Biochemist: The target is a DUF4168 domain-containing protein from Echinicola: MINLNEMKKVSLFTAMMLLLGFGLHAQQIAPQAPQNAAKASDFTDEEYDKFVNINAELIPVQQEVQGKMMDAIKAEGLDVQRFQELMQAQQTGKLTDASDDPEEIGKFNKAGQKVMEIQKEVQTKAQGLIKENELSVQKFQQMSMAYNQSQEVRAKVDTLISEKMEQQ

The starting design is a 74-residue minibinder: SFSIIFFFQFLMRLIVFSPGSDDEGYRLLKRFLDERGPELMRALRRYREEHPGDPMASFFVESALSFIEEFRAA

Backbone model:
Amino acid sequence: MINLNEMKKVSLFTAMMLLLGFGLHAQQIAPQAPQNAAKASDFTDEEYDKFVNINAELIPVQQEVQGKMMDAIKAEGLDVQRFQELMQAQQTGKLTDASDDPEEIGKFNKAGQKVMEIQKEVQTKAQGLIKENELSVQKFQQMSMAYNQSQEVRAKVDTLISEKMEQQ
Amino acid sequence: SFSIIFFFQFLMRLIVFSPGSDDEGYRLLKRFLDERGPELMRALRRYREEHPGDPMASFFVESALSFIEEFRAA
Repeated sequence: MINLNEMKKVSLFTAMMLLLGFGLHAQQIAPQAPQNAAKASDFTDEEYDKFVNINAELIPVQQEVQGKMMDAIKAEGLDVQRFQELMQAQQTGKLTDASDDPEEIGKFNKAGQKVMEIQKEVQTKAQGLIKENELSVQKFQQMSMAYNQSQEVRAKVDTLISEKMEQQ
Repeated sequence: SFSIIFFFQFLMRLIVFSPGSDDEGYRLLKRFLDERGPELMRALRRYREEHPGDPMASFFVESALSFIEEFRAA
């Protein structure tokens, strides 16, 4: 288990959801009735166990993705910090202000393409892990939403995560 | 091109899974949120508006906004 910096007070589970939530968007889901705050009893004990197991299994997958992304950037001849600087410049329309070297811009574009491809691969793998744990993608999304919106669900999941991490 | 949301996710990945010092990732994220937090929050809200009735868009946006609030409070 990779630990977050304790001084930041950031929930690891919240961070994992942020890394996956954007990727799961590609799934078409029919509009649901207006949401009420979910209760801890809305999901079964088995569903909670599967949800926690899926997230625990995603940690080493995300570690591998991190390594692949850093390697892809370095393989194009860019320092990771420089790549991050160029990403930031591109978002503000200032890429050519940050670099006047066509070769560097070419490296940045190639590395960026690889990073985006790796991100798509992790999204596909996450969907496979959800299915392998016999939890539907729809149920996983519902529980992820409940975790964010319901203190009852969050408290139960946090307890189960703590218990699972103590056994490891 | 990369969206500001994707850039935010990239920074989060550096913090969570970096094998090195967590302090560098934290400093980068703090600088980003200090300088461009309002822009990121506007992009998140726009993303939600562009996907009305999509529970995953709502989930992602609410999770990200909640994280930003918790991070700034720490």

Where do they meet?

Structural biologist: The binder's first helix lies across a mostly helical site rich in methionine and glutamine, while its third covers the target's Leu18, Phe22 and Met145. Every structure and binding outcome here is a prediction from a modeled interface, not a measurement.

Biochemist: Each step builds on the best design so far. What does R13V/F60M do?

Structural biologist: Binder Arg13 hydrogen-bonds to target Gln62 and Gln119, and binder Phe60 rests against target Leu18, Gly21 and Phe22. The pair is predicted to be harmful. No reliable pose emerges, and neither substitution can be blamed alone.

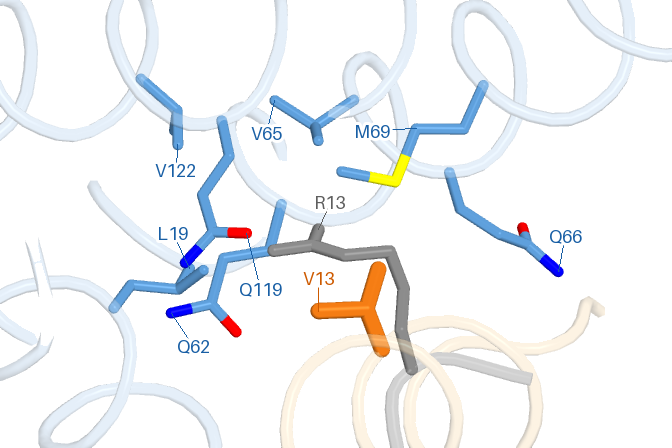
R13V, with the old side chain gray, the new one orange, and target residues including Gln62 and Gln119 blue. Here and below, any dashes link polar atoms that lie close in one sampled model; only those that persist from model to model count as bonds in the text.

Biochemist: And M56Y?

Structural biologist: Binder Met56 touches target Leu24 and Gln141. The substitution is predicted to be harmless. Tyrosine meets target His25, Gln141 and Met145, apparently an even trade. Ties are not carried forward.

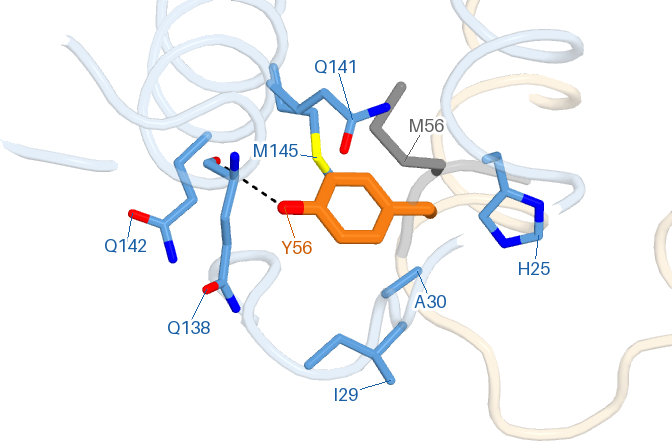
M56Y beside target His25, Gln141 and Met145.

Biochemist: What about F6R/V16I?

Structural biologist: Binder Phe6 contacts target Met87, Val115 and Gln119, while binder Val16 grazes target Ile2, Leu12 and Ala15. This scores below the start, with no dependable pose. A charge among greasy residues may be costly, but the substitutions are not separated.

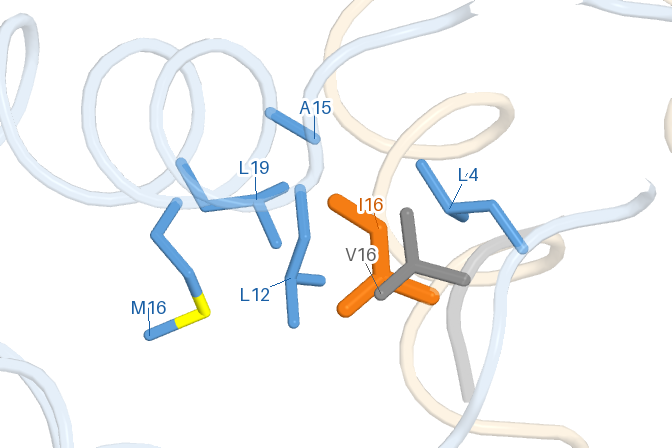
V16I laid onto the earlier pose, near target Leu12 and Ala15.

Biochemist: How does F67L fare?

Structural biologist: Binder Phe67 covers target Val10, Thr14 and Leu18. Predicted affinity is about unchanged. Leucine only brushes target Leu18, suggesting that the ring's contacts are dispensable.

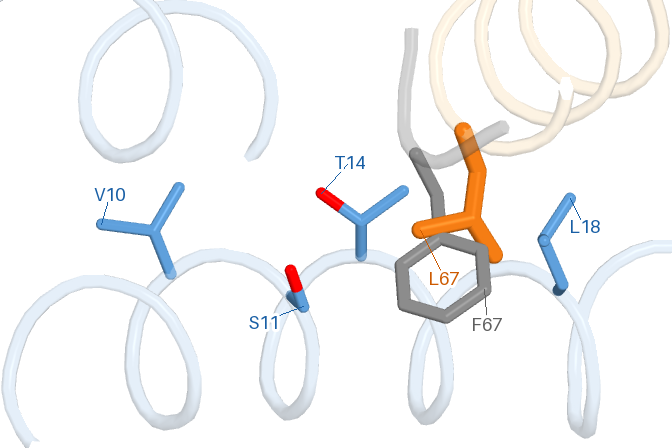
F67L near target Val10, Thr14 and Leu18.

Biochemist: And F7Q?

Structural biologist: Binder Phe7 sits against target Gln84, Met87, Gln88 and Gln91. Predicted affinity increases greatly, making this the best design so far. Glutamine keeps most of those contacts and hydrogen-bonds to target Gln91, while binder Leu11 and Leu14 reach target Gln84 and Val80, respectively. An amide probably suits this polar patch better than a ring.

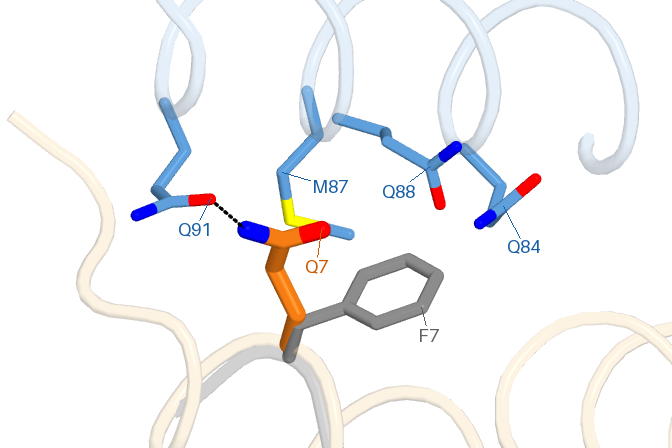
F7Q among target Gln84, Met87, Gln88 and Gln91.

Biochemist: With F7Q kept, what does F2Y/A74Y do?

Structural biologist: Binder Phe2 nestles among target Met87, Phe108, Gly112 and Met116; binder Ala74 has no stable partner. The pair is computed to be strongly unfavorable, and its placement is uncertain. The pocket may reject a hydroxyl, though A74Y could contribute.

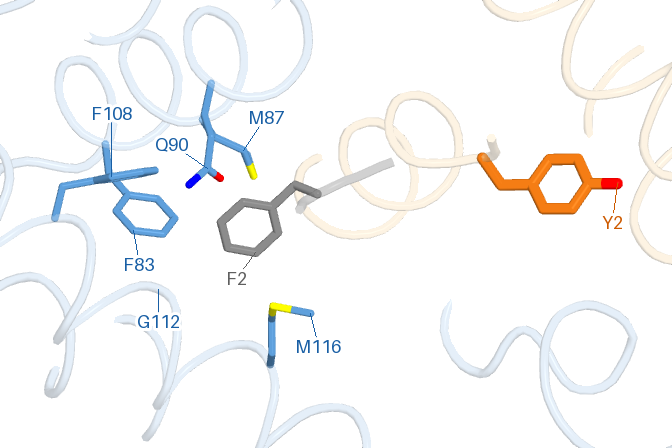
F2Y laid onto the earlier pose, among target Met87, Phe108 and Met116.

Biochemist: What about S63A?

Structural biologist: Binder Ser63 touches target Leu18. The variant scores about level. Alanine skims target Met17 and Leu18, so the hydroxyl seems to add little here.

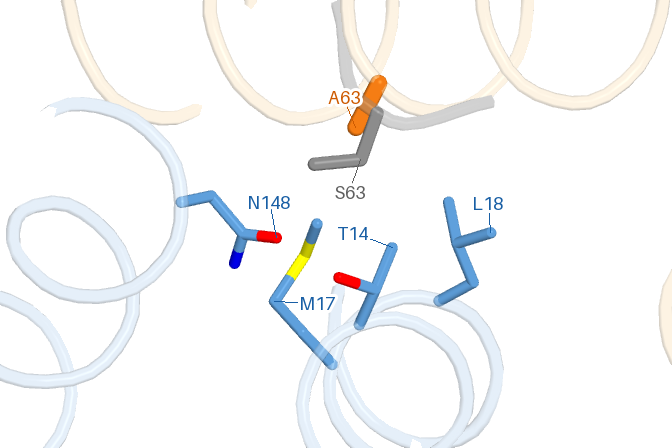
S63A near target Met17 and Leu18.

Biochemist: And F2H/M56H?

Structural biologist: Binder Phe2 occupies its nonpolar pocket, and binder Met56 touches target Gln141. This step is predicted to diminish binding sharply. No trustworthy pose results. Histidine may be too polar for the pocket, but its effect there is not isolated.

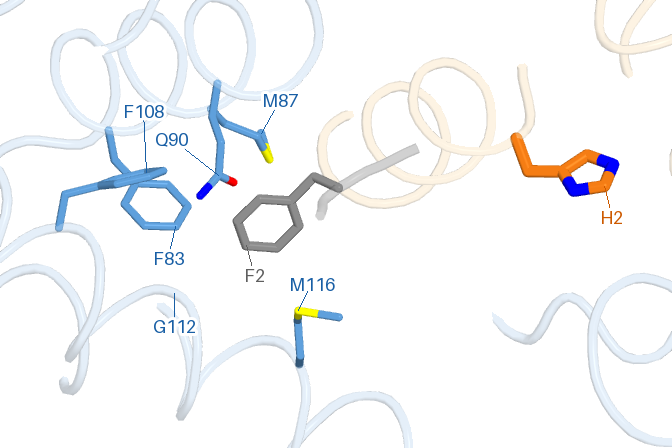
F2H laid onto the earlier pose, near target Phe83, Phe108 and Met116.

Biochemist: How about F2N/S63A?

Structural biologist: That replaces the same pocket ring and the serine beside target Leu18. It scores far below the best design so far and cannot be placed reliably. Since S63A alone is neutral, the likely cause is small, polar asparagine failing to fill the pocket.

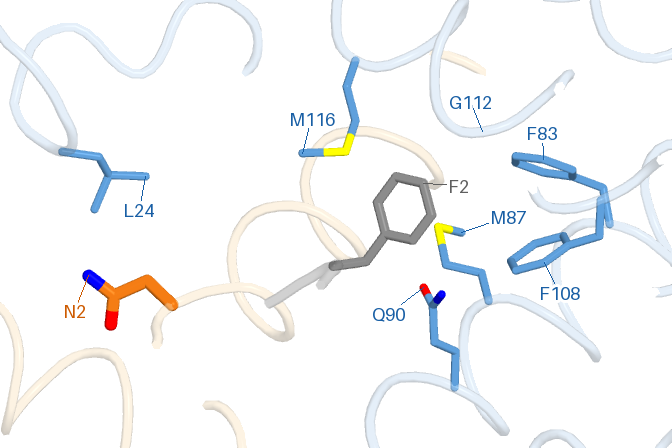
F2N laid onto the earlier pose, near target Met87, Phe108 and Gly112.

Biochemist: What does R13F do?

Structural biologist: Binder Arg13 runs along target Leu19, Val65, Gln66 and Met69, bonding to Gln62 and Gln119. Predicted affinity decreases steeply. Phenylalanine keeps the nonpolar neighbors but loses the hydrogen bonds, suggesting that packing alone is insufficient.

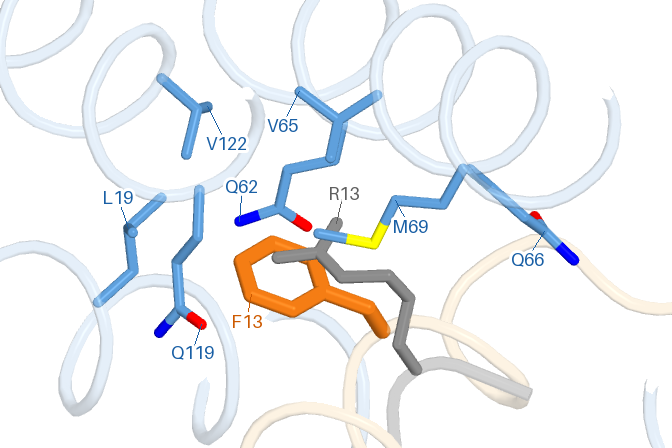
R13F among target Leu19, Gln62, Met69 and Gln119.

Biochemist: And R13E/F32Y?

Structural biologist: Alongside that arginine, this changes binder Phe32, which grazes target Gln84 and Gln88. The pair is predicted to be very harmful. Tyrosine sits much as before, whereas glutamate retains only target Met69. Losing arginine's reach and hydrogen-bond donors is the likelier cause, though not isolated.

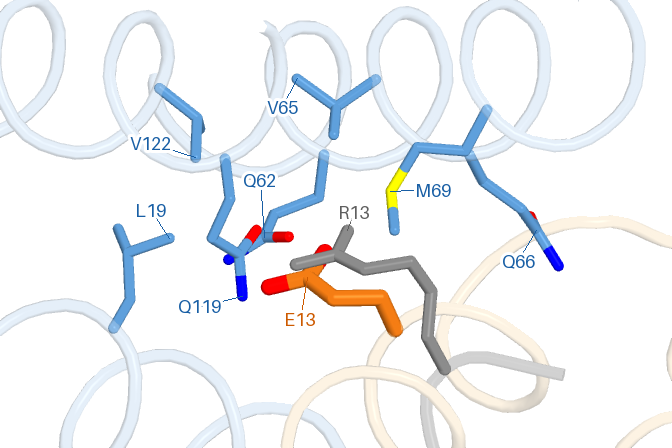
R13E near target Gln62, Met69 and Gln119.

Biochemist: What about S66R?

Structural biologist: Binder Ser66 makes no consistent target contact. The substitution is predicted to boost binding and is kept. Arginine hydrogen-bonds to the backbone of target Asn148, and binder Ser63 also bonds to that residue. These gains presumably outweigh repulsion from nearby target Arg154.

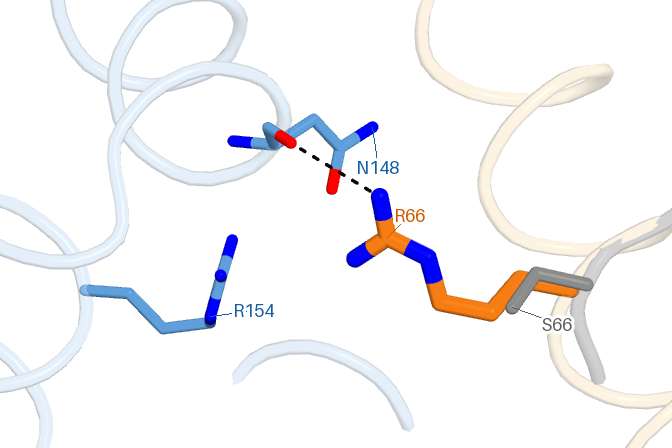
S66R beside target Asn148 and Arg154.

Biochemist: How does I15A/A74Q fare?

Structural biologist: Binder Ile15 leans on target Met7, while binder Ala74 lacks a steady partner. The pair is computed to be favorable, and both carry forward. Alanine just brushes target Asn3 and Met7, and glutamine target Lys8. Binder Arg13 regains contact with target Val65 and Gln66, lost in the previous step, but the contacts offer no clear explanation.

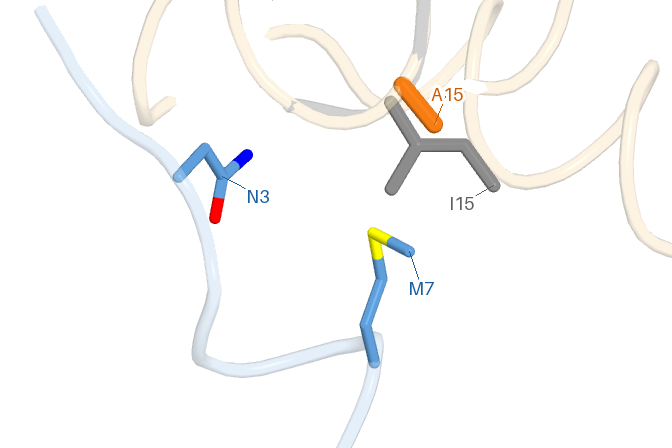
I15A near target Asn3 and Met7.

Biochemist: And S63A in this background?

Structural biologist: Binder Ser63 now hydrogen-bonds to target Asn148. Replacing it is again predicted to be harmless. Alanine lightly touches target Thr14 and Leu18, so that bond appears expendable. Serine stays.

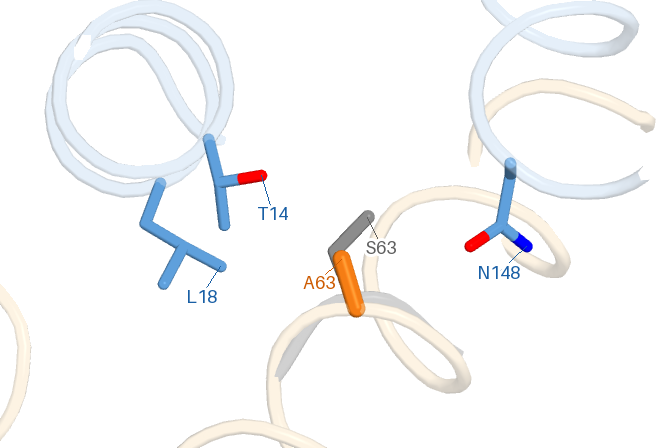
S63A near target Thr14, Leu18 and Asn148.

Biochemist: What about I5Y/L29A?

Structural biologist: Binder Ile5 and Leu29 graze target Phe22 and Met7, respectively. Predicted affinity holds about steady, so neither substitution is kept. Tyrosine settles against target Phe22, alanine has no regular contact, and gains and losses elsewhere may cancel.

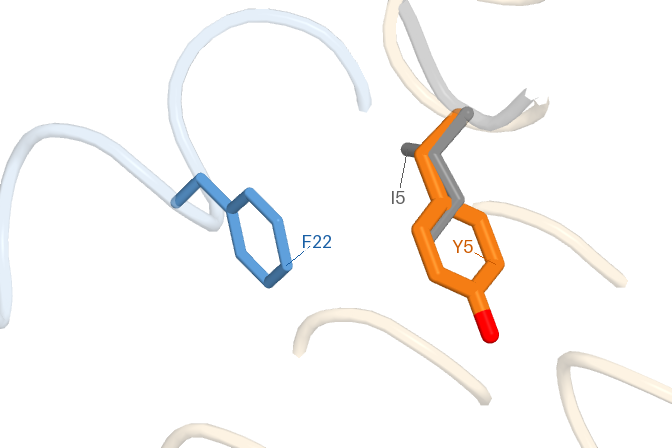
I5Y beside target Phe22.

Biochemist: And S1H?

Structural biologist: Binder Ser1 touches target Gln90. The step is computed to be neutral. Histidine touches the same residue, apparently adding nothing useful.

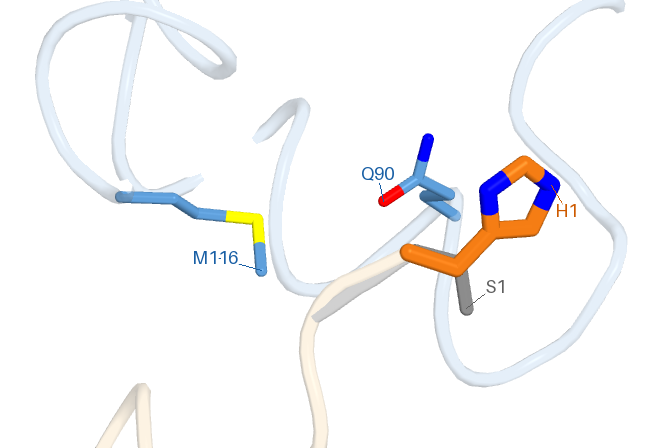
S1H near target Gln90 and Met116.

Biochemist: What does F59S/F60D do?

Structural biologist: Binder Phe59 contacts target Phe13, Met17, Ser144, Met145 and Asn148; binder Phe60 covers target Leu18, Gly21 and Phe22. The pair scores above the best design so far and is kept. Serine retains target Met145 and hydrogen-bonds to Asn148. Aspartate stays against target Gly21 and Phe22, bonding to the latter's backbone. These polar bonds may repay the lost packing, though neither substitution earns the credit alone.

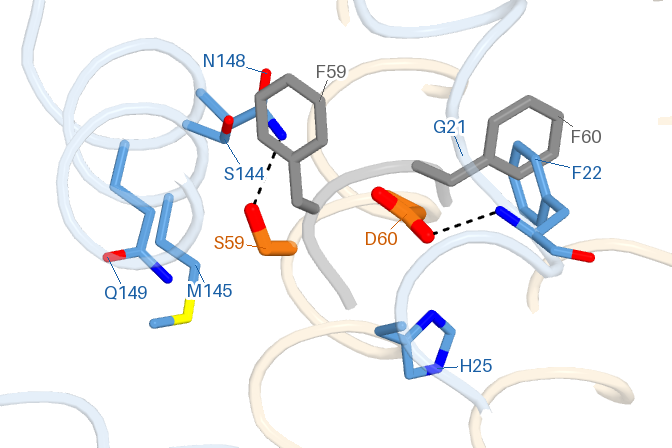
F59S/F60D near target Gly21, Phe22, Met145 and Asn148.

Biochemist: Which design is best overall?

Structural biologist: The one carrying F7Q/I15A/F59S/F60D/S66R/A74Q, which scores far above the start and has a confidently predicted interface: SFSIIFQFQFLMRLAVFSPGSDDEGYRLLKRFLDERGPELMRALRRYREEHPGDPMASSDVESALRFIEEFRAQ

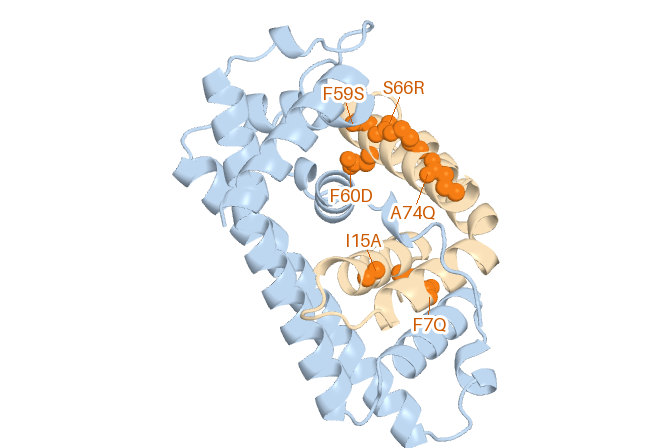
The final complex, with the target pale blue, the binder pale orange and side chains differing from the start as orange spheres.

Biochemist: So what does this target want from a binder?

Structural biologist: The predictions favor phenylalanine at binder position 2, in the pocket around target Phe108, and arginine at 13, bridging target Gln62 and Gln119. Binder Phe6, Phe10 and Phe17 supply further packing, although none is varied alone. At position 7, they favor glutamine facing the target's own glutamines.

On the binder's third helix, they favor hydrogen bonding: Arg66 reaching target Asn148, and the Ser59 and Asp60 pair engaging target Asn148 and the backbone of Phe22. Binder Ala15 and Gln74 are favored together, while positions 1, 56, 63 and 67 tolerate the single substitutions tried.

They argue against polar replacements at binder position 2, losing arginine at 13, phenylalanine at 7 and, less certainly, a positive charge at 6.